Fitting a minibinder to a DUF2939 domain

The site posed a problem of mixed chemistry: greasy side chains lay among arginines and glutamates, so a partner had to cover the former without stranding the charges of the latter. The target was a DUF2939 domain-containing protein from a Chthoniobacterales bacterium, and the binder a helical protein of 78 residues. All structures and outcomes here were computed predictions, judged at the interface, rather than measurements.

Target sequence: MNRGSDGVSALPSTFKISFYAGTLLAAILGLWLAQLWQADKQVRLHTEHFLAQIAERDWSGAGDFIAAEYQDDWGHDRKEVLNRLHLVLRFFTSLTITPAHPQVSANAPAGWWSAKVQIAGEGSEFTREIVDRVNGVTEPFVLHWQRQSWRPWDWKLIRVSNPGLKIPERGF

Starting binder: MAGILIIIIRILNDDDDDESDEELERKIRLIIRIFRRRVGSSFESVEELLDAFEMYLRTVTNPRFRRRLIRIIARLFI

A model of the two together, with the target as the first chain:
């Protein structure tokens, strides 16, 4: 009587289960990692384009990056932050924004961009004072991004923070 | 616009080098208060006030006084 299949059958079944389980885990981990890298890339690209719009003083273009629910550390909503940027940067005829050693992290749908920021530019009587104040901030700016939908490119800015930047008392 | 510029000229037309930065800041805060009472604090009204300050600064010939004004106005708005 041929009974030689017992050990062979058990061994192939155990190997197949372990192989499929390892393959599935690797695929899940690989997809998870790819998603994180894509989110990091999106946050970096959105920040770069946002800062470019600000440097061009294109407020409509800059506003397209800002979420309707935006709220920053200084109490500004979306309209107020755009108005404040417009008010401050109207004095510039040229503006360059340079992040120092930017760091990006993401845990989708959330993402963070962090850097110290230096600006340079020319303009009216106030331009040098603005440059000196922004460049004097020692703490990094943190831009908080959030993906708004299932689309991997649909990111909006929801918050800006900087613990070292204080908004001076306005007479308003 | 012309109205607020006249107020700025009247309050700040005293080119007194003995005047302290604190006293000058009080004058600028007074101008801001007067303007807010008349026009409010909308974005458009703040823009109008800053335009008026820029116009006034062009008339200032004393470079030390102009620099003092620029620093104080920037501190209050920026």
């Amino acid at each position: 009587m041929n009974r030689g299949s017992d050990g062979v059958s058990a061994l192939p079944s155990t190997f197949k289960i372990s192989f499929y389980a390892g393959t599935l885990l690797a695929a899940i981990l690989g997809l998870w990692l790819a998603q994180l890298w894509q989110a990091d890339k999106q946050v970096r690209l959105h920040t770069e384009h946002f800062l470019a719009q600000i440097a061009e003083r294109d407020w409509s273009g800059a506003g397209d990056f800002i979420a309707a629910e935006y709220q920053d550390d200084w109490g500004h909503d979306r309209k107020e932050v755009l108005n404040r940027l417009h008010l401050v940067l109207r004095f510039f005829t040229s503006l360059t924004i340079t992040p120092a050693h930017p760091q990006v992290s993401a845990n989708a749908p959330a993402g963070w961009w962090s850097a110290k920021v230096q600006i340079a530019g020319e303009g009216s009587e106030f331009t040098r004072e603005i440059v000196d104040r922004v460049n004097g901030v020692t703490e990094p700016f943190v831009l908080h991004w959030q993906r708004q939908s299932w689309r991997p490119w649909d990111w909006k800015l929801i918050r800006v923070s900087n613990p070292g930047l204080k908004i001076p008392e306005r007479g308003f | 616009m012309a109205g607020i510029l006249i107020i700025i000229i009247r309050i700040l037309n005293d080119d007194d080098d003995d005047e302290s930065d604190e006293e000058l800041e009080r004058k600028i805060r007074l101008i801001i208060r007067i303007f807010r009472r008349r026009v409010g604090s909308s974005f458009e009204s703040v823009e109008e006030l800053l335009d008026a300050f820029e116009m006034y600064l062009r008339t200032v010939t004393n470079p030390r006084f102009r620099r003092r004004l620029i620093r104080i106005i920037a501190r209050l708005f920026i």

Every residue named below with a number above 78 belongs to the target, and the rest to the binder.

The first trial changed Ala74 to Lys in the binder's fourth helix, where alanine lay against target Glu129 and its backbone hydrogen-bonded to Arg133. The variant scored far below the starting design and could not be placed reliably. Although lysine might have paired with the glutamate, there was probably too little room.

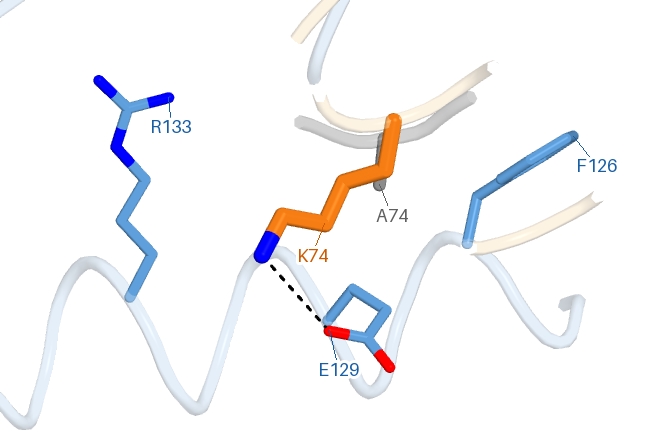
Ala74 to Lys near Phe126, Glu129 and Arg133, with the old side chain gray, the new one orange and target residues blue. These views use one predicted model apiece and draw its polar contacts as dashes; the discussion ignores those that don't recur across predictions.

The second trial made two replacements in the third helix, Phe43 to Leu and Leu49 to Phe. Phe43 had rested on target Asn83, His86 and Leu87, and Leu49 on Phe172. The pair scored about level with the start, which remained the working design. Both new residues kept the same partners, suggesting some tolerance in hydrophobic shape.

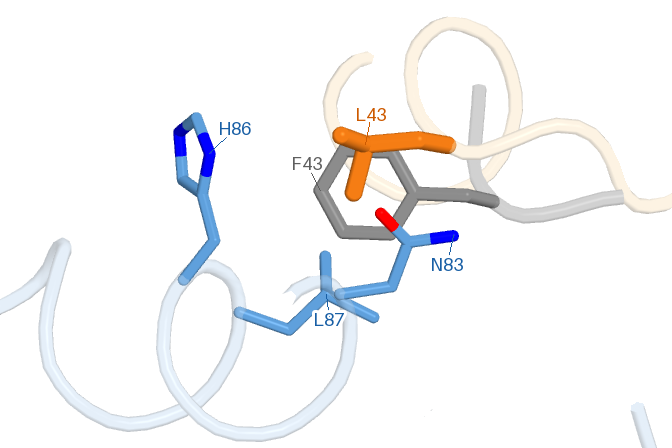
Phe43 to Leu beside target Asn83, His86 and Leu87.

Next came Phe43 to His, Glu54 to Val and Arg75 to Lys. Phe43 had the contacts just described, Glu54 formed a salt bridge with target Arg90 while lying against Phe91 and Phe126, and Arg75 grazed Arg133 and Pro168. This variant was expected to be a stronger binder and became the working design. His43 retained Asn83 and Leu87, Val54 retained both phenylalanines, and Lys75 brushed Arg133. Removing a carboxylate from an aromatic patch may have been worth the lost salt bridge, though no replacement was tested alone.

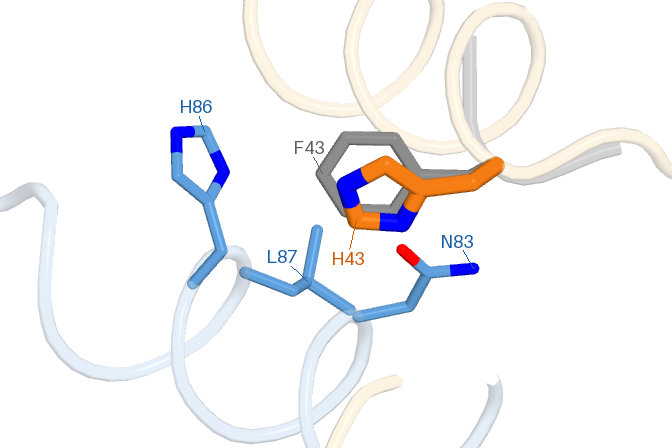
Phe43 to His with target Asn83, His86 and Leu87.

The fourth trial combined Ile73 to Tyr, Lys75 to Ser and Ile78 to Thr. Ile73 had touched target Phe126, Lys75 had skimmed Arg133, and the terminal Ile78 had covered Val88 and Ile130, its backbone bonded to Arg84. The result scored far below the working design, with no dependable docking arrangement. Hydroxyl groups at two hydrophobic contacts were plausible culprits.

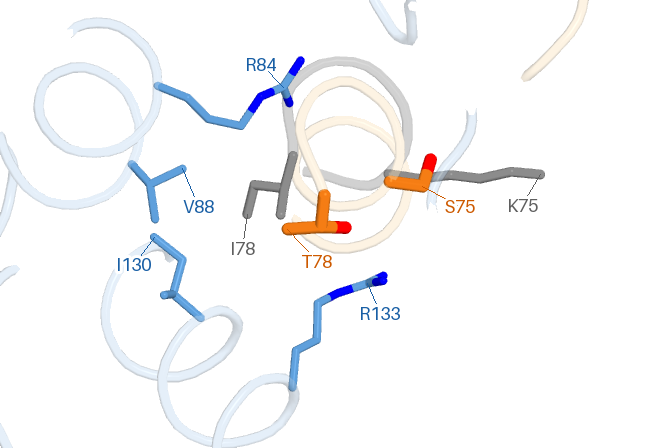
Ile78 to Thr and Lys75 to Ser amid target Arg84, Val88, Ile130 and Arg133.

Ile78 to Val then altered that contact with target Val88 and Ile130 on its own. It scored above the working design and was carried forward. Valine preserved both contacts and the bond to Arg84, while Ala74 settled against Arg133 and some third-helix packing was lost. A smaller, still nonpolar end perhaps seated more easily.

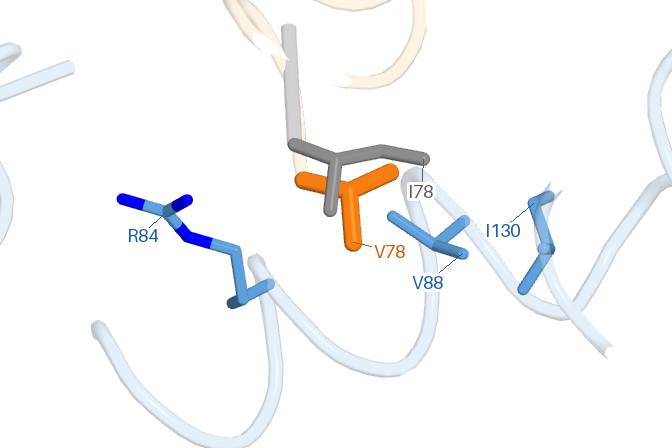
Ile78 to Val beside target Arg84, Val88 and Ile130.

The sixth trial tried Asp51 to Asn, Arg66 to Gln and Arg71 to His. Asp51 and Arg66 had formed salt bridges with target Arg90 and Glu125 respectively, and the Arg71 backbone had bonded to Arg133. Predicted binding was essentially unchanged, and the set was not kept. Asn51 hydrogen-bonded to Arg90, Gln66 had no lasting partner, and His71 packed against and hydrogen-bonded to Glu129. Gains may have offset losses.

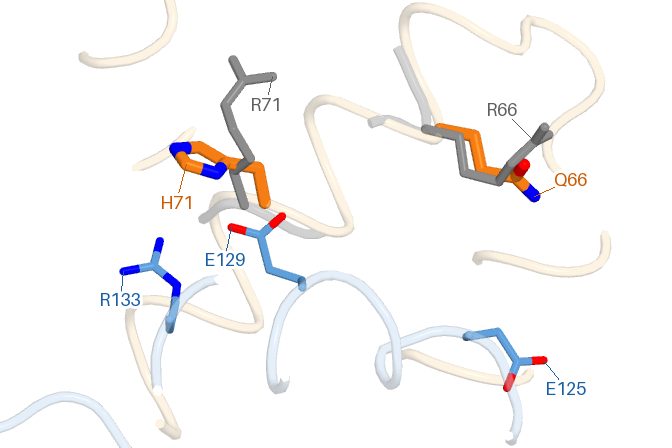
Arg71 to His and Arg66 to Gln near target Glu125, Glu129 and Arg133.

Glu47 to Val and Arg66 to Ile followed. Glu47 had touched target Leu87, hydrogen-bonded to His86 and paired with Arg90, while Arg66 paired with Glu125. The variant was expected to be a much weaker binder, and its position on the target was uncertain. Branched hydrocarbons probably left those polar target groups unsatisfied.

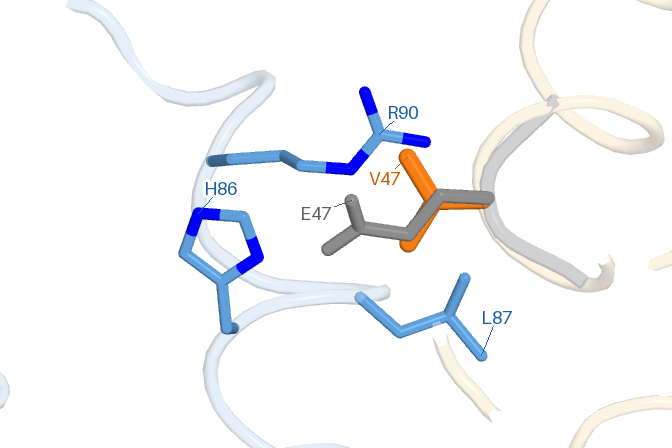
Glu47 to Val by target His86, Leu87 and Arg90, with the variant overlaid on the earlier design's pose.

The eighth trial isolated Asp51 to Asn, at the salt bridge to target Arg90. It scored below the working design. Asparagine offered only a neutral hydrogen bond, and Glu47 lost contacts with His86 and Arg90. The charge therefore seemed useful, its loss perhaps masked by the accompanying changes in the sixth trial.

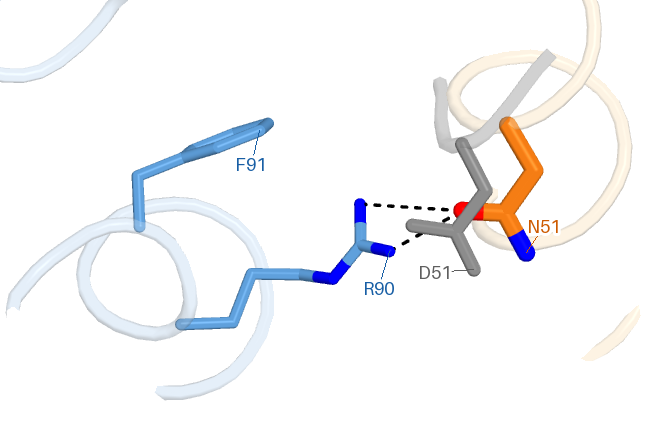
Asp51 to Asn next to target Arg90 and Phe91.

Phe77 to Leu addressed the end of the fourth helix, where the ring had touched only target Phe172. The variant was expected to be a stronger binder and took over as the working design. Leucine reached Leu87, Val88 and Phe91 as well as Phe172, and its backbone bonded to Arg84. Binder Arg29 and Ile32 also gained contacts along the target's terminal loop. Leucine apparently fitted a hydrophobic recess that the rigid ring had not entered.

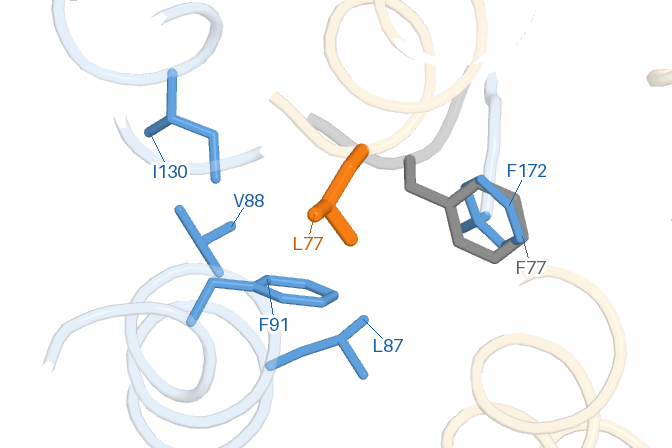
Phe77 to Leu among target Leu87, Val88, Phe91, Ile130 and Phe172.

The tenth trial brought Leu49 to Phe, Leu76 to Met and Leu77 to Lys. All three leucines had touched target Phe172, with Leu76 also meeting Gly171 and pairing backbone to backbone with Phe172. This combination scored far below the working design and yielded no trustworthy complex. A charge in the hydrophobic recess at position 77 was the likeliest cause, though not an isolated one.

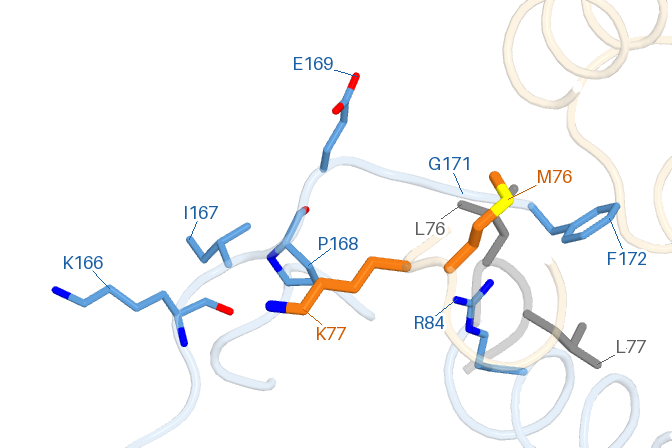
Leu77 to Lys and Leu76 to Met near target Arg84 and Glu169 to Phe172's loop region, with the variant overlaid on the earlier design's pose.

Leu77 to Trp put a large ring where leucine had met target Leu87, Val88, Phe91 and Phe172. The model pointed to a much weaker binder. Tryptophan reached additionally to Arg90, Phe126 and Ile130 and hydrogen-bonded to the Leu87 backbone, but lost Phe172. Its bulk may have disturbed the fit despite the wider reach.

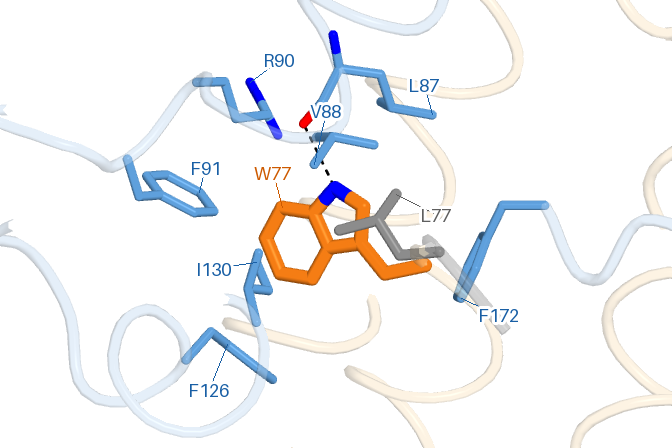
Leu77 to Trp surrounded by target Leu87, Val88, Arg90, Phe91, Phe126, Ile130 and Phe172.

In the second helix, Arg29 to Lys changed a residue that lay against target Glu169, formed a salt bridge with it and bonded to the Arg170 backbone. It scored on a par with the working design and was set aside. Lysine kept only the salt bridge, so a positive charge seemed sufficient.

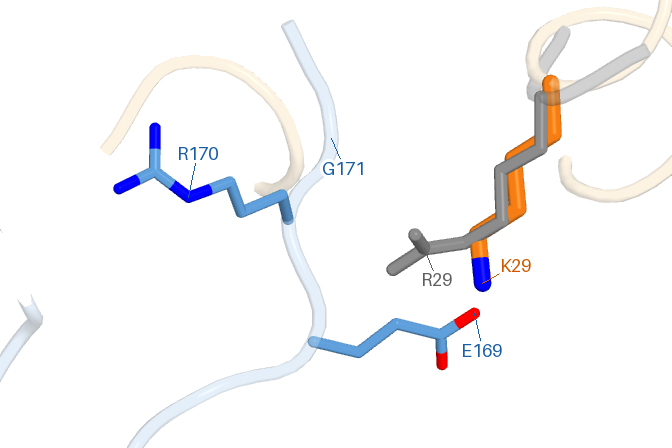
Arg29 to Lys beside target Glu169, Arg170 and Gly171.

The thirteenth trial paired Leu49 to Phe with Arg71 to Lys, at contacts with target Phe172 and Glu129 respectively. It scored below the working design. Both partners were retained, but binder Ile32, Leu50 and Phe53 lost packing on Gly171, Leu87 and Phe172, in that order. Since Phe49 had been tolerated in an earlier setting, the cause remained unclear.

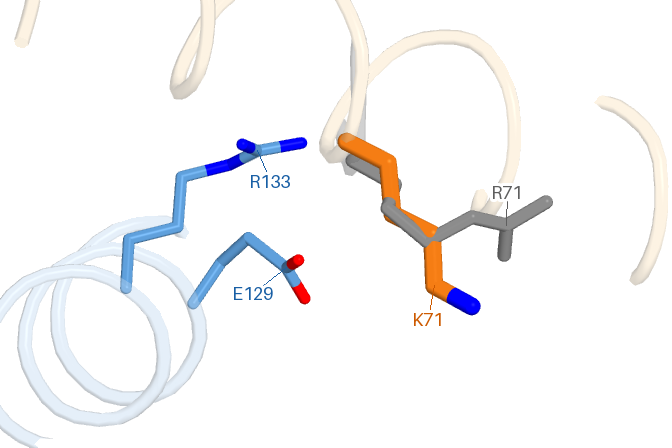
Arg71 to Lys near target Glu129 and Arg133.

Then came Glu47 to Gln and Leu57 to Val. By now Glu47 only grazed target His86, Leu87 and Arg90, while Leu57 rested on Phe126. The pair was expected to be a stronger binder and was adopted as the working design. Both positions kept their contacts, and binder Ile70 gained Glu129. So little changed that the contacts did not explain the improvement.

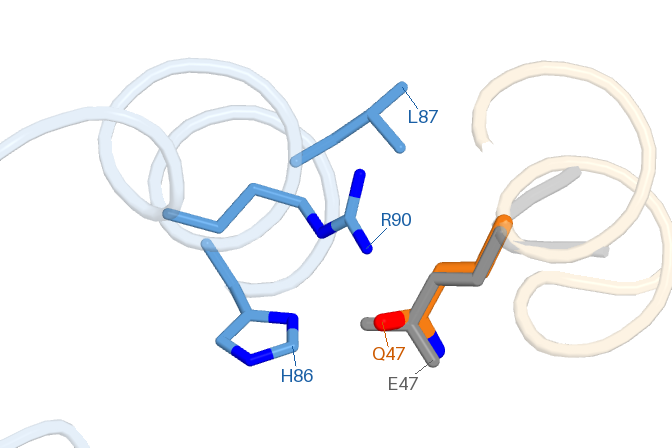
Glu47 to Gln alongside target His86, Leu87 and Arg90.

The fifteenth trial changed Lys75 to Ala and Leu77 to Phe. Lys75 had come to lie against target Arg133, and Leu77 filled its recess. The variant scored far below the working design. Ala75 scarcely reached Arg133, Phe77 kept only its backbone bond to Arg84, and Arg29 and Ile32 lost contacts with the target loop. This largely reversed the ninth trial's gains, implicating the ring.

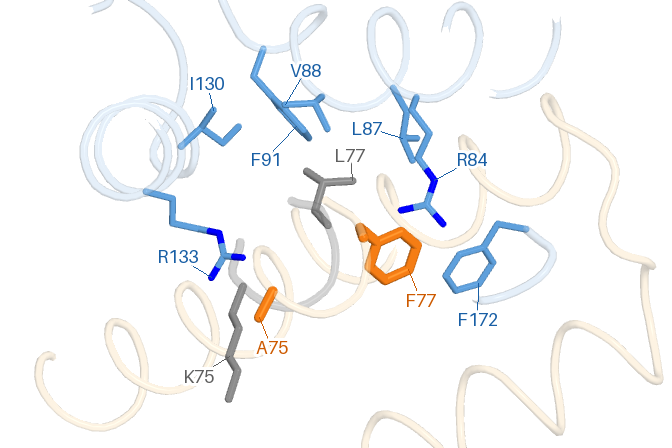
Leu77 to Phe and Lys75 to Ala with target Arg84, Leu87, Val88, Phe91, Ile130, Arg133 and Phe172.

Val39 to Pro, Thr59 to Gln and Lys75 to Arg came next. Of the old residues only Lys75 consistently touched the target, at Arg133. A weaker binder was expected from this set. Arg75 kept that contact, the other two stayed off the interface, and binder His43 lost a hydrogen bond to His86. Proline may have strained the second helix, though the contacts could not show that.

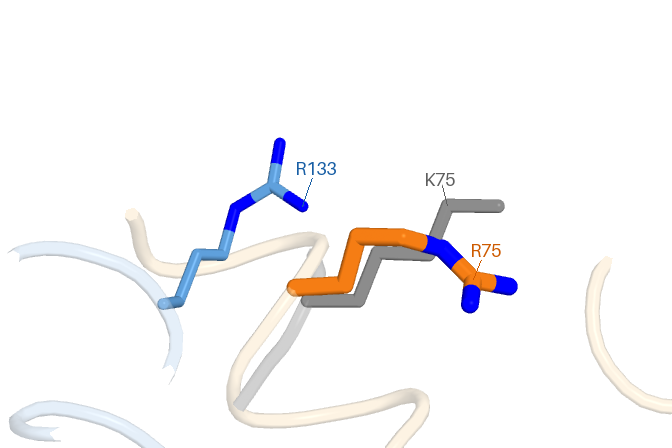
Lys75 to Arg beside target Arg133.

Ala74 to Arg revisited the alanine lying against target Glu129. It scored far below the working design. The binder docked differently, and arginine found no stable partner. As with lysine, a long cationic side chain apparently could not be accommodated.

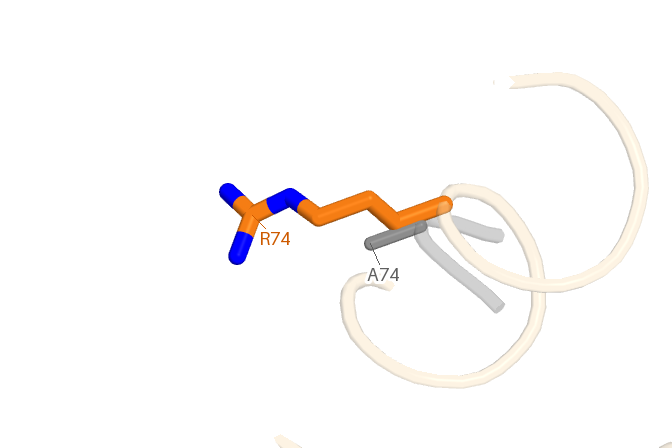
Ala74 to Arg, with the old binder overlaid on the new pose and no target residue near enough to draw.

The best design overall came from the fourteenth trial, carrying His43, Gln47, Val54, Val57, Lys75, Leu77 and Val78. It scored far above the start, with a confidently predicted interface.

Its sequence: MAGILIIIIRILNDDDDDESDEELERKIRLIIRIFRRRVGSSHESVQELLDAFVMYVRTVTNPRFRRRLIRIIAKLLV

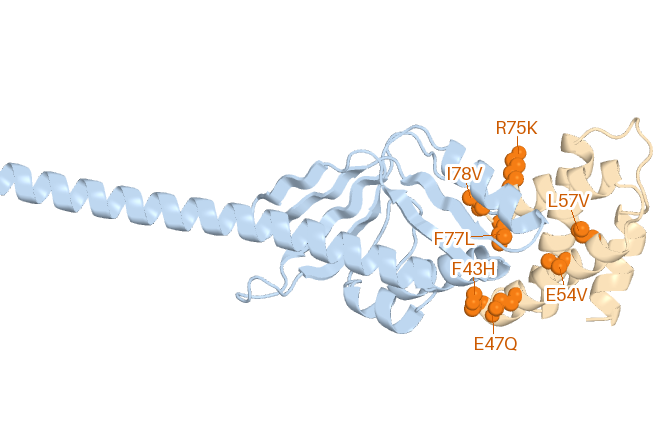
The final complex, with the target pale blue, the binder pale orange and side chains differing from the start as orange spheres.

The predictions favored a compact aliphatic core with polar edges. Leu77 was the clearest preference, joining target Leu87, Val88, Phe91 and Phe172, with the smaller Val78 beside it on Ile130. Binder Ile32, Val46, Leu49, Leu50, Phe53, Ile73 and Leu76 enclosed Phe172, while Val54, Val57, Ile70 and Ile73 covered Phe126. At the edges, the models favored Asp51 opposite Arg90 and accepted either Arg or Lys at 29 opposite Glu169. Polar His43, Gln47 and Arg66 appeared suitable, although they were only tested alongside other changes. The predictions argued for keeping position 74 small, and against aromatic rings or, less certainly, a charge at 77.